Client: An aspartate on a helix of my target, a DUF465 domain-containing protein from Pseudomonas, sits against the third heavy-chain loop of an antibody Fv.

The target is: MPVPHDLYQDLKRSKEEVQQKRTKDPLLDSLLNKYSQADAEVVKAEEAKSSDDTVTKLKAKRLEVKDKIVKQLGSSS

The starting Fv is: VH: EVQLVQSGAEVKKPGESLKISCKGSGYTFAKYYIGWVRQMPGKGLEWMGIILPYDSDTRYSPSFQGQVTISADKSITTAYLQWSSLKASDTAMYYCARMNYHIGFDYWGQGTLVTVSS VL: DIVMTQTPLSSPVTLGQPASISCRSSQSVLDILGNNGLSWLQQRPGQPPRLLIYDASKRASGVPDRFSGSGAGTDFTLKISRVEAEDVGVYYCMQHYNFHGTFGGGTKVEIK

Structure prediction before any mutation:
Amino acid sequence: MPVPHDLYQDLKRSKEEVQQKRTKDPLLDSLLNKYSQADAEVVKAEEAKSSDDTVTKLKAKRLEVKDKIVKQLGSSS
Amino acid sequence: EVQLVQSGAEVKKPGESLKISCKGSGYTFAKYYIGWVRQMPGKGLEWMGIILPYDSDTRYSPSFQGQVTISADKSITTAYLQWSSLKASDTAMYYCARMNYHIGFDYWGQGTLVTVSS
Amino acid sequence: DIVMTQTPLSSPVTLGQPASISCRSSQSVLDILGNNGLSWLQQRPGQPPRLLIYDASKRASGVPDRFSGSGAGTDFTLKISRVEAEDVGVYYCMQHYNFHGTFGGGTKVEIK
Repeated sequence: MPVPHDLYQDLKRSKEEVQQKRTKDPLLDSLLNKYSQADAEVVKAEEAKSSDDTVTKLKAKRLEVKDKIVKQLGSSS
Repeated sequence: EVQLVQSGAEVKKPGESLKISCKGSGYTFAKYYIGWVRQMPGKGLEWMGIILPYDSDTRYSPSFQGQVTISADKSITTAYLQWSSLKASDTAMYYCARMNYHIGFDYWGQGTLVTVSS
Repeated sequence: DIVMTQTPLSSPVTLGQPASISCRSSQSVLDILGNNGLSWLQQRPGQPPRLLIYDASKRASGVPDRFSGSGAGTDFTLKISRVEAEDVGVYYCMQHYNFHGTFGGGTKVEIK
């Protein structure tokens, strides 16, 4: 299940605002894409019932990308 | 204005090395992915790979992984595509293009024709 | 790899008449942020490709409004409302949803 609603809530920004910012900030655009891929990896691993260590590492990677998105949005405002 | 200017046409023999270039201007070169696309004579477009000069994040299509090297030098705003040993089947037009993930390839170079024949 | 299937392979049209090109992806190209990683390119004879449509339906700068895109997820359509002589060329869809982009096989639009 995609969770775009959850990311925007965590960012405290509307989809429209993020979409507008990414057109002017290619690093933000790249980070948003990396987040989407990292999320897909977590979902795939959970569905495959991968080890707890594997899922934990993938979730840490997803969180790391989200933290970079938060930082990039703050620096571009 | 955004421009991507590629190096000139090449005529090579099988087994020779080659490095072609794509120089970007009119934008912040390091911040955008730049990619390479092959078009063999009379054929469609093939996505080869992309690089982000900012951190050298490089991604290849599985078909091209290990076949070519994509690199960039952000100090001269230039991306490169290179072969260590050309084959006749490498004869094609090669395009560079600027990549934005939500848009795709928004600006394209003029192309570099590479001819490999004995 | 995500396979992009274009139909028709060739689309001969009468000047001033519409053309419609289909692109189907082997899996959804809609990301979790609500964007389609799907664009349409035009390649006129002897020229590099040119971006026409992005996010499935948004026209790139300088693209005439006779070009329109529609669809989401896996099924996408490019329409030319009234074909002009300058529209002759090959049209490609491209997915860029993941790190490894792929092109459709192309559709040749020509005047009959």

How do they meet?

Consultant: Nothing here is measured in a lab; the structures and the outcomes are all computed predictions. HC and LC mark the binder's heavy and light chains, and numbering runs sequentially along each chain, following no antibody scheme.

Your aspartate is target D29, which hydrogen-bonds with HC Y101 and HC H102 in CDR-H3. The other heavy-chain loops cover target P26, L27, S30 and K34. CDR-L1 reaches target Y8, Q19 and the stretch from L32 to D39, while CDR-L3 meets target N33, K34 and Q37.

Client: What does HC H102→S/LC D31→N do?

Consultant: This candidate scores level with the parent sequence, meaning the best design so far, and is not kept. The histidine lies against target R22, T23 and D29. Serine retains the R22 contact and the backbone hydrogen bond to D29, but gives up the side-chain bond. LC 31 stays peripheral, while LC N35 and LC N98 gain hydrogen bonds to target R22 and Q37, possibly offsetting the loss.

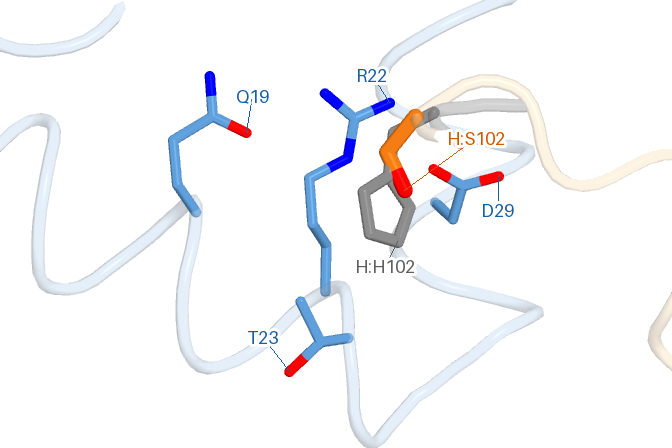
HC H102→S near target Q19, R22, T23 and D29, with the old side chain gray, the new one orange and target residues blue. Here and below, any dashes link polar atoms that lie close in one sampled model; some don't hold up in repeat predictions, and the text doesn't count them.

Client: And LC D31→E/LC N35→R?

Consultant: It scores far below the parent sequence. Beforehand, LC N35 hydrogen-bonds to target Q19, and LC D31 grazes target R22 and S36. A long, positive arginine might fit badly near R22, but the candidate has no reliable modelled structure, and neither mutation can be singled out.

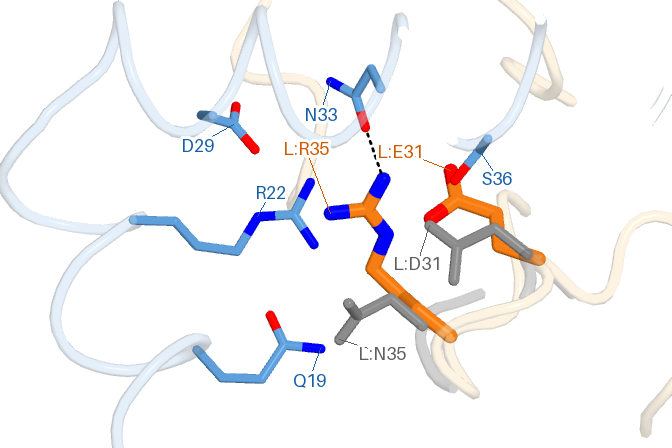
LC D31→E/LC N35→R with target Q19, R22, D29, N33 and S36.

Client: How about HC N100→H/HC Y101→R, in CDR-H3?

Consultant: That pair scores below the parent sequence. HC N100 only brushes target D29, whereas HC Y101 makes a backbone hydrogen bond to it and rests on target N33. The new complex is too uncertain to show what replaces those contacts.

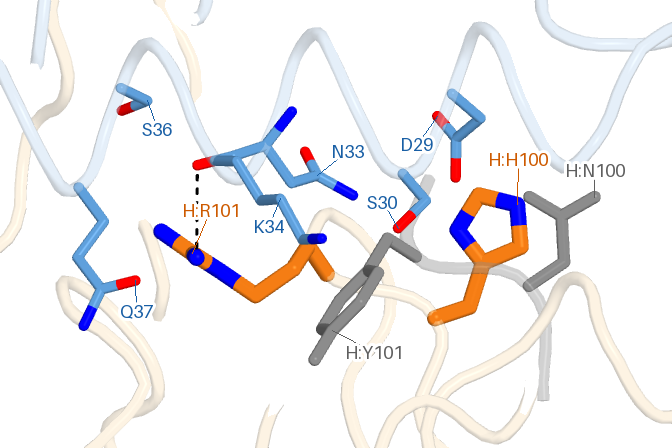
HC N100→H/HC Y101→R with target residues including D29, S30 and N33.

Client: What happens with HC H102→N/LC L33→I?

Consultant: The result is below the parent sequence. Two contact points change together: the histidine on target D29, and the leucine against target Y8 and L32. Asparagine is smaller than histidine, and isoleucine branches closer to the backbone than leucine. Either could disturb the fit, but there is no dependable structure to tell which.

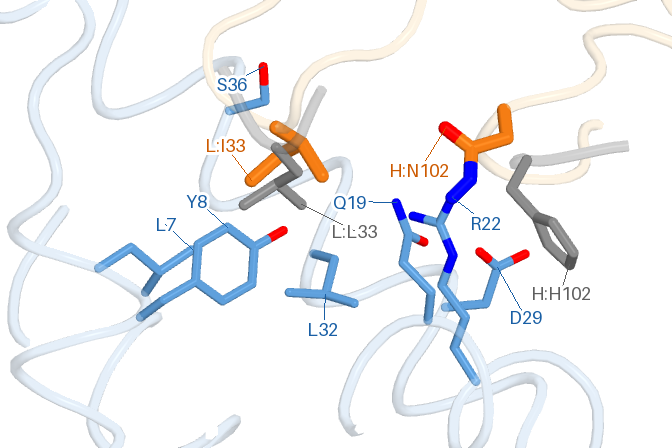
HC H102→N/LC L33→I with target residues including Y8, R22, D29 and L32.

Client: And HC Y101→R alone?

Consultant: Alone, it scores far below the parent sequence, a larger drop than it shows alongside HC N100→H. Arginine might look like a natural partner for target D29, yet no trustworthy arrangement emerges. Perhaps a flexible, charged chain cannot stand in for a ring lying on target N33.

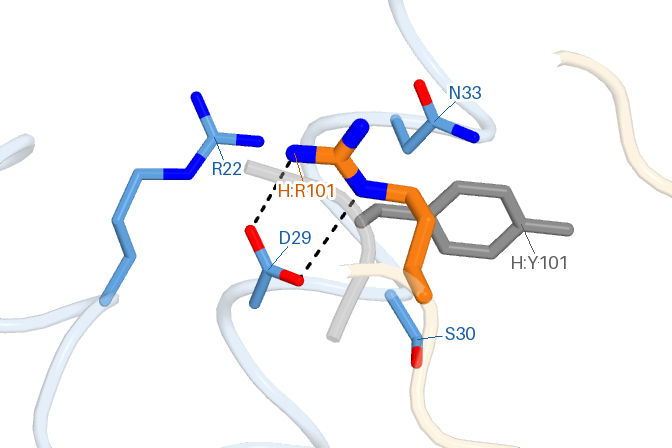
HC Y101→R with target R22, D29, S30 and N33.

Client: What about its neighbour, with HC N100→G?

Consultant: Glycine scores below the parent sequence. The asparagine's faint contact with target D29 hardly explains that, and the candidate cannot be placed with confidence. One possibility is that glycine makes CDR-H3 too flexible.

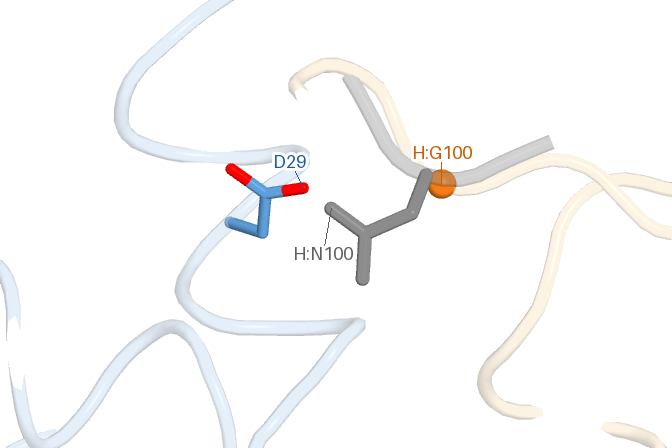
HC N100→G beside target D29.

Client: How does HC D57→K fare, in CDR-H2?

Consultant: It scores about even with the parent sequence, which stays. A salt bridge to target K34 becomes two neighbouring positive charges, HC H102 loses a hydrogen bond to target D29, and HC K31 leaves target L27. New hydrogen bonds may compensate: HC Y33 to target S30, HC R59 to target N33, and HC N100 to the backbone of target R22.

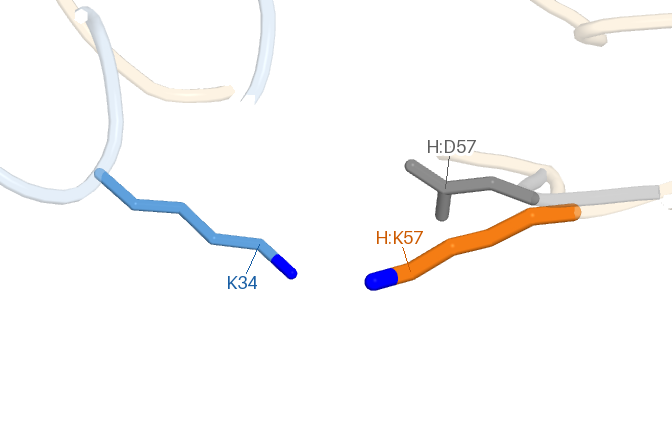
HC D57→K near target K34, with the old binder laid onto the new pose.

Client: And LC L33→S?

Consultant: This ties roughly with the parent sequence and is not carried forward. Leucine's packing on target Y8 and L32 disappears, as does its backbone hydrogen bond to Y8, and serine finds no lasting partner. The binder shifts, losing contacts with target D29 and Y35 but gaining a salt bridge from HC D55 to target K68 and a hydrogen bond from LC N98 to target Q37. The tie may reflect that rearrangement.

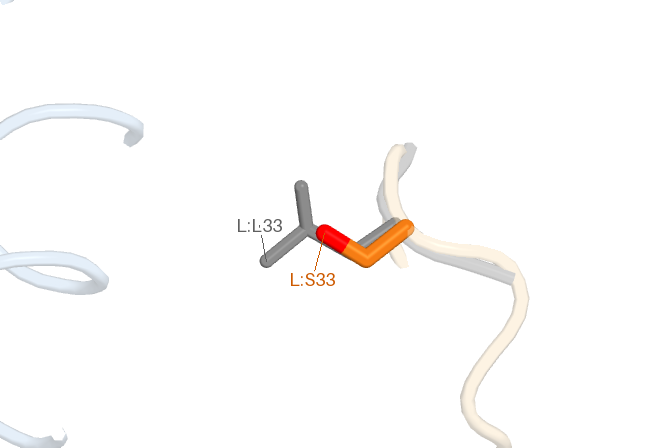
LC L33→S, with the old binder laid onto the new pose and no target residue near enough to draw.

Client: What comes of HC Y101→P/LC D31→N?

Consultant: It scores above the parent sequence and takes its place, so both mutations carry forward. Proline lacks tyrosine's backbone hydrogen bond to target D29, but nestles against both D29 and N33. Its rigid ring may hold CDR-H3 in a shape that suits the helix. LC N31 only skims target N33 and S36, while LC N35 gains a hydrogen bond to target R22. Neither mutation appears alone, so the credit stays with the pair.

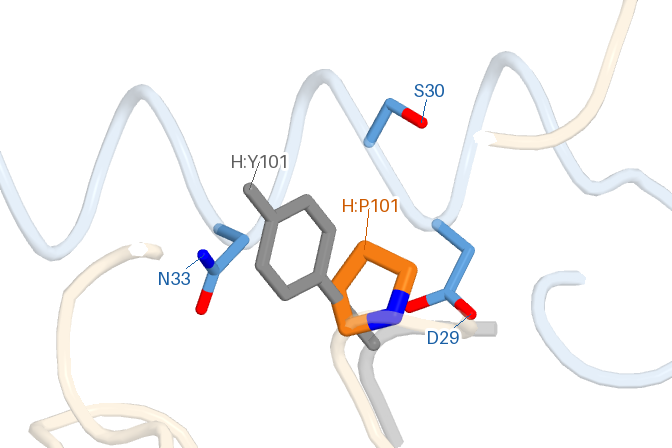
HC Y101→P with target D29, S30 and N33.

Client: From there, what does LC L33→Y do?

Consultant: It lands far below the parent sequence. Leucine here touches target L32 and makes backbone hydrogen bonds to target Y8 and Q19. Tyrosine loses those bonds, instead lying against target R22 and L32 and bonding to the L32 backbone. LC I32 also loses target D39, and LC N35 its bond to R22, suggesting that the bulky ring displaces CDR-L1.

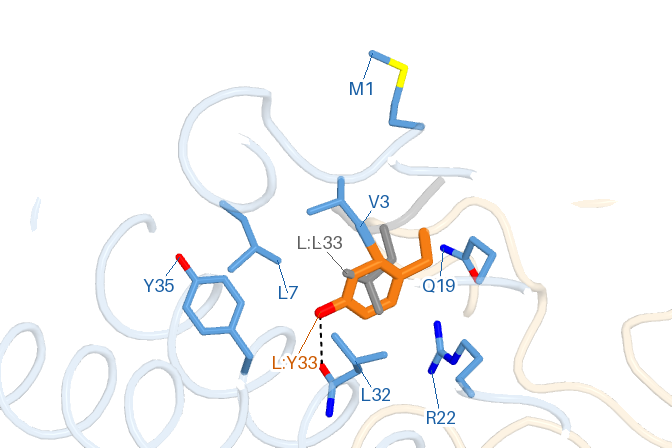
LC L33→Y with target residues including L7, Q19, R22, L32 and Y35.

Client: And HC N100→M?

Consultant: Methionine scores above the parent sequence and is kept. Where asparagine scarcely reaches target D29, methionine lies across target T23, P26 and D29. Its long, pliable, nonpolar chain probably suits the threonine methyl group and the proline ring. As the only mutation in this candidate, it earns the credit.

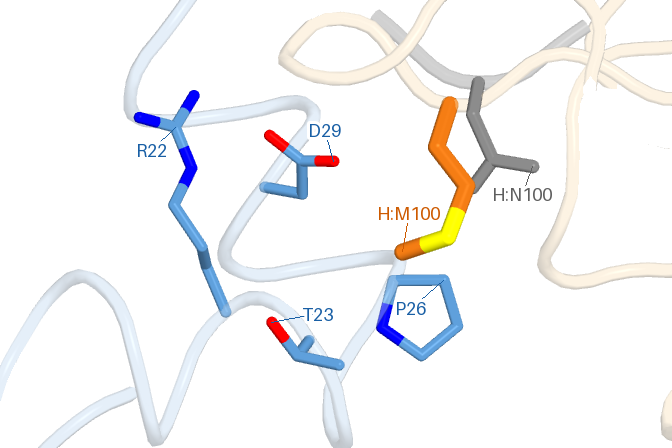
HC N100→M with target R22, T23, P26 and D29.

Client: How does HC M100→V compare?

Consultant: Valine scores below the parent sequence, so methionine stays. The packing shrinks to a glancing contact with target D29, while LC N35 loses its bond to target Q19 and LC F99 its contact with target Q37. Being nonpolar seems insufficient without the reach.

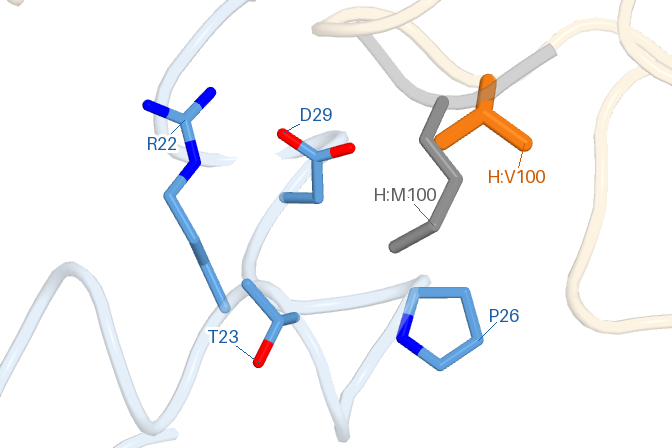
HC M100→V with target R22, T23, P26 and D29.

Client: What about LC L33→K?

Consultant: That falls far below the parent sequence. Leucine provides packing on target L32 and a backbone bond to target Y8, and the lysine candidate has no credible placement. A charge may be unwelcome beside those largely nonpolar residues. Given that serine is tolerated and tyrosine is not, added bulk or positive charge appears costlier here than a smaller side chain.

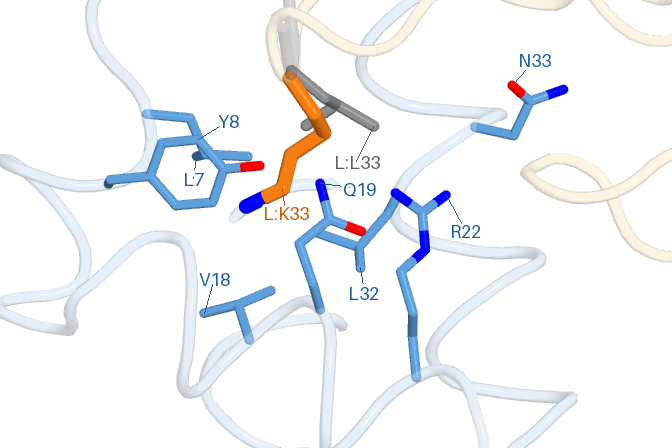
LC L33→K laid onto the earlier design's pose, with target residues including L7, Y8, R22 and L32.

Client: And HC Y54→M/LC F99→H?

Consultant: Together they score far below the parent sequence. Methionine still touches target L27, as tyrosine does. Histidine keeps phenylalanine's contacts with target N33 and K34 and adds a hydrogen bond to N33, but loses target Q37. These modest changes do not explain so large a drop, and either mutation could be responsible.

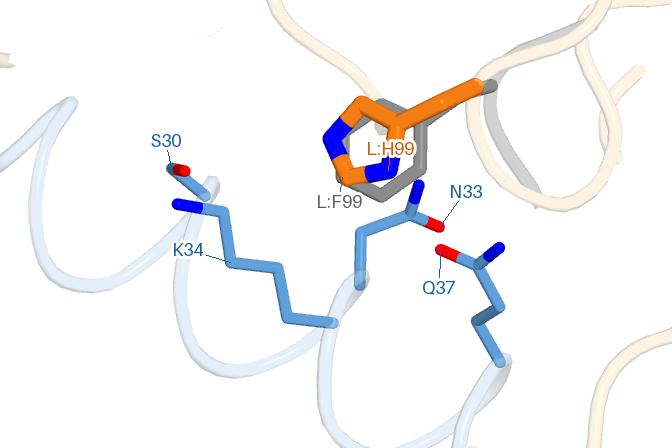
LC F99→H with target S30, N33, K34 and Q37.

Client: What does LC N98→R do, in CDR-L3?

Consultant: It scores on a par with the parent sequence, so asparagine remains. Arginine preserves the contact with target Q37 and extends to target A40. That extra touch, toward the edge of the site, apparently adds little.

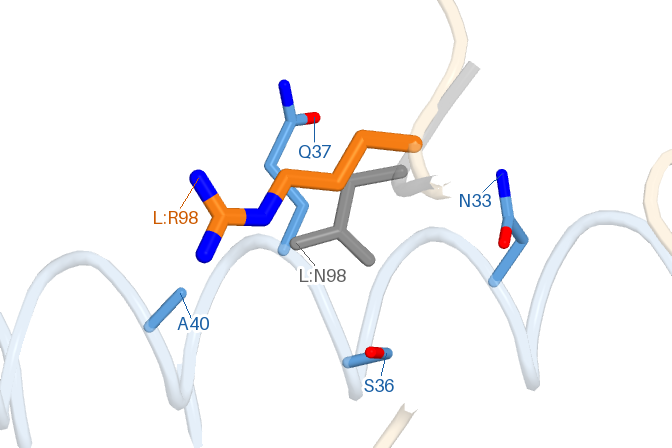
LC N98→R with target N33, S36, Q37 and A40.

Client: How about HC P101→N/LC N31→S?

Consultant: This candidate comes in far below the parent sequence. HC N101 makes a backbone hydrogen bond to target D29 and both touches and bonds to target N33, but lacks proline's packing on D29. LC N31 rests on target S36 in the parent sequence, and serine hardly reaches it. Rigidity and close fit may matter more than added hydrogen bonds, though the two effects cannot be separated.

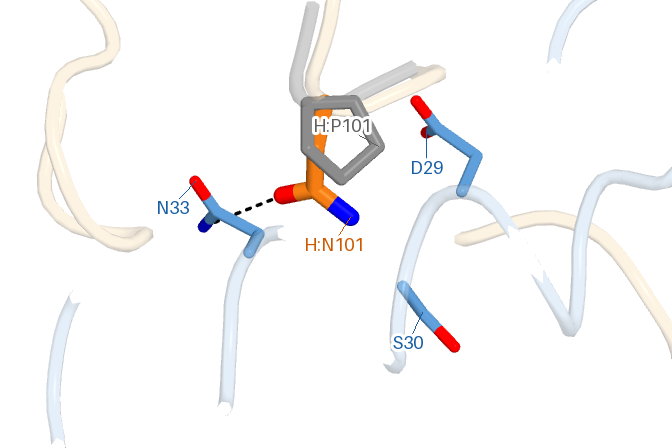
HC P101→N with target D29, S30 and N33.

Client: And HC D55→Y?

Consultant: It scores below the parent sequence, where this CDR-H2 aspartate forms a salt bridge with target K34. Tyrosine merely grazes target L27 and K34, and HC K31 comes away from target P26. The likely cost is a charge pair given up for very little packing.

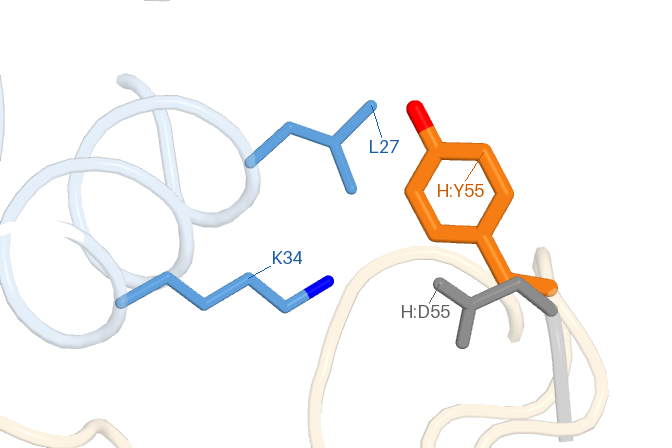
HC D55→Y with target L27 and K34.

Client: Which design is best overall?

Consultant: The one carrying HC N100→M/HC Y101→P/LC D31→N. It scores far above the start, and its predicted interface is moderately confident. Whether it really binds is unknown.

Its sequence is: VH: EVQLVQSGAEVKKPGESLKISCKGSGYTFAKYYIGWVRQMPGKGLEWMGIILPYDSDTRYSPSFQGQVTISADKSITTAYLQWSSLKASDTAMYYCARMMPHIGFDYWGQGTLVTVSS VL: DIVMTQTPLSSPVTLGQPASISCRSSQSVLNILGNNGLSWLQQRPGQPPRLLIYDASKRASGVPDRFSGSGAGTDFTLKISRVEAEDVGVYYCMQHYNFHGTFGGGTKVEIK

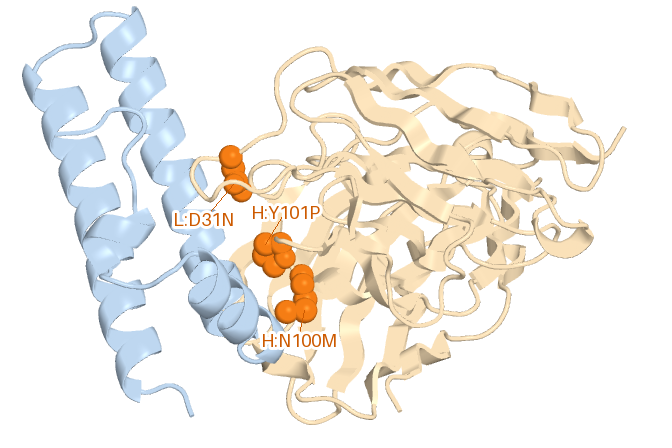
The whole final complex, with the target pale blue, the binder pale orange and side chains that differ from the start as orange spheres.

Client: So what does this target want from a binder?

Consultant: The predictions favor close CDR-H3 packing around target D29. That means a long nonpolar side chain at HC 100, reaching target T23 and P26, and proline at HC 101 against target D29 and N33, accompanied by asparagine at LC 31. HC H102 adds a hydrogen bond to D29, although serine is tolerated there in one paired change.

Around that core, they favor keeping leucine at LC 33 on target L32, asparagine at LC 35 bonded to target Q19 and R22, and the aromatic pair HC Y54 and LC F99, whose separate roles are unresolved. Of the two aspartates facing target K34, HC D55 looks worth keeping, while HC D57 tolerates charge reversal in the starting design.

They argue against glycine or valine at HC 100, arginine at HC 101, and tyrosine or lysine at LC 33, as well as the pairs LC D31→E/LC N35→R and HC P101→N/LC N31→S. For predicted binding to this helical surface, a snug fit appears to count for more than an extra charge or hydrogen bond.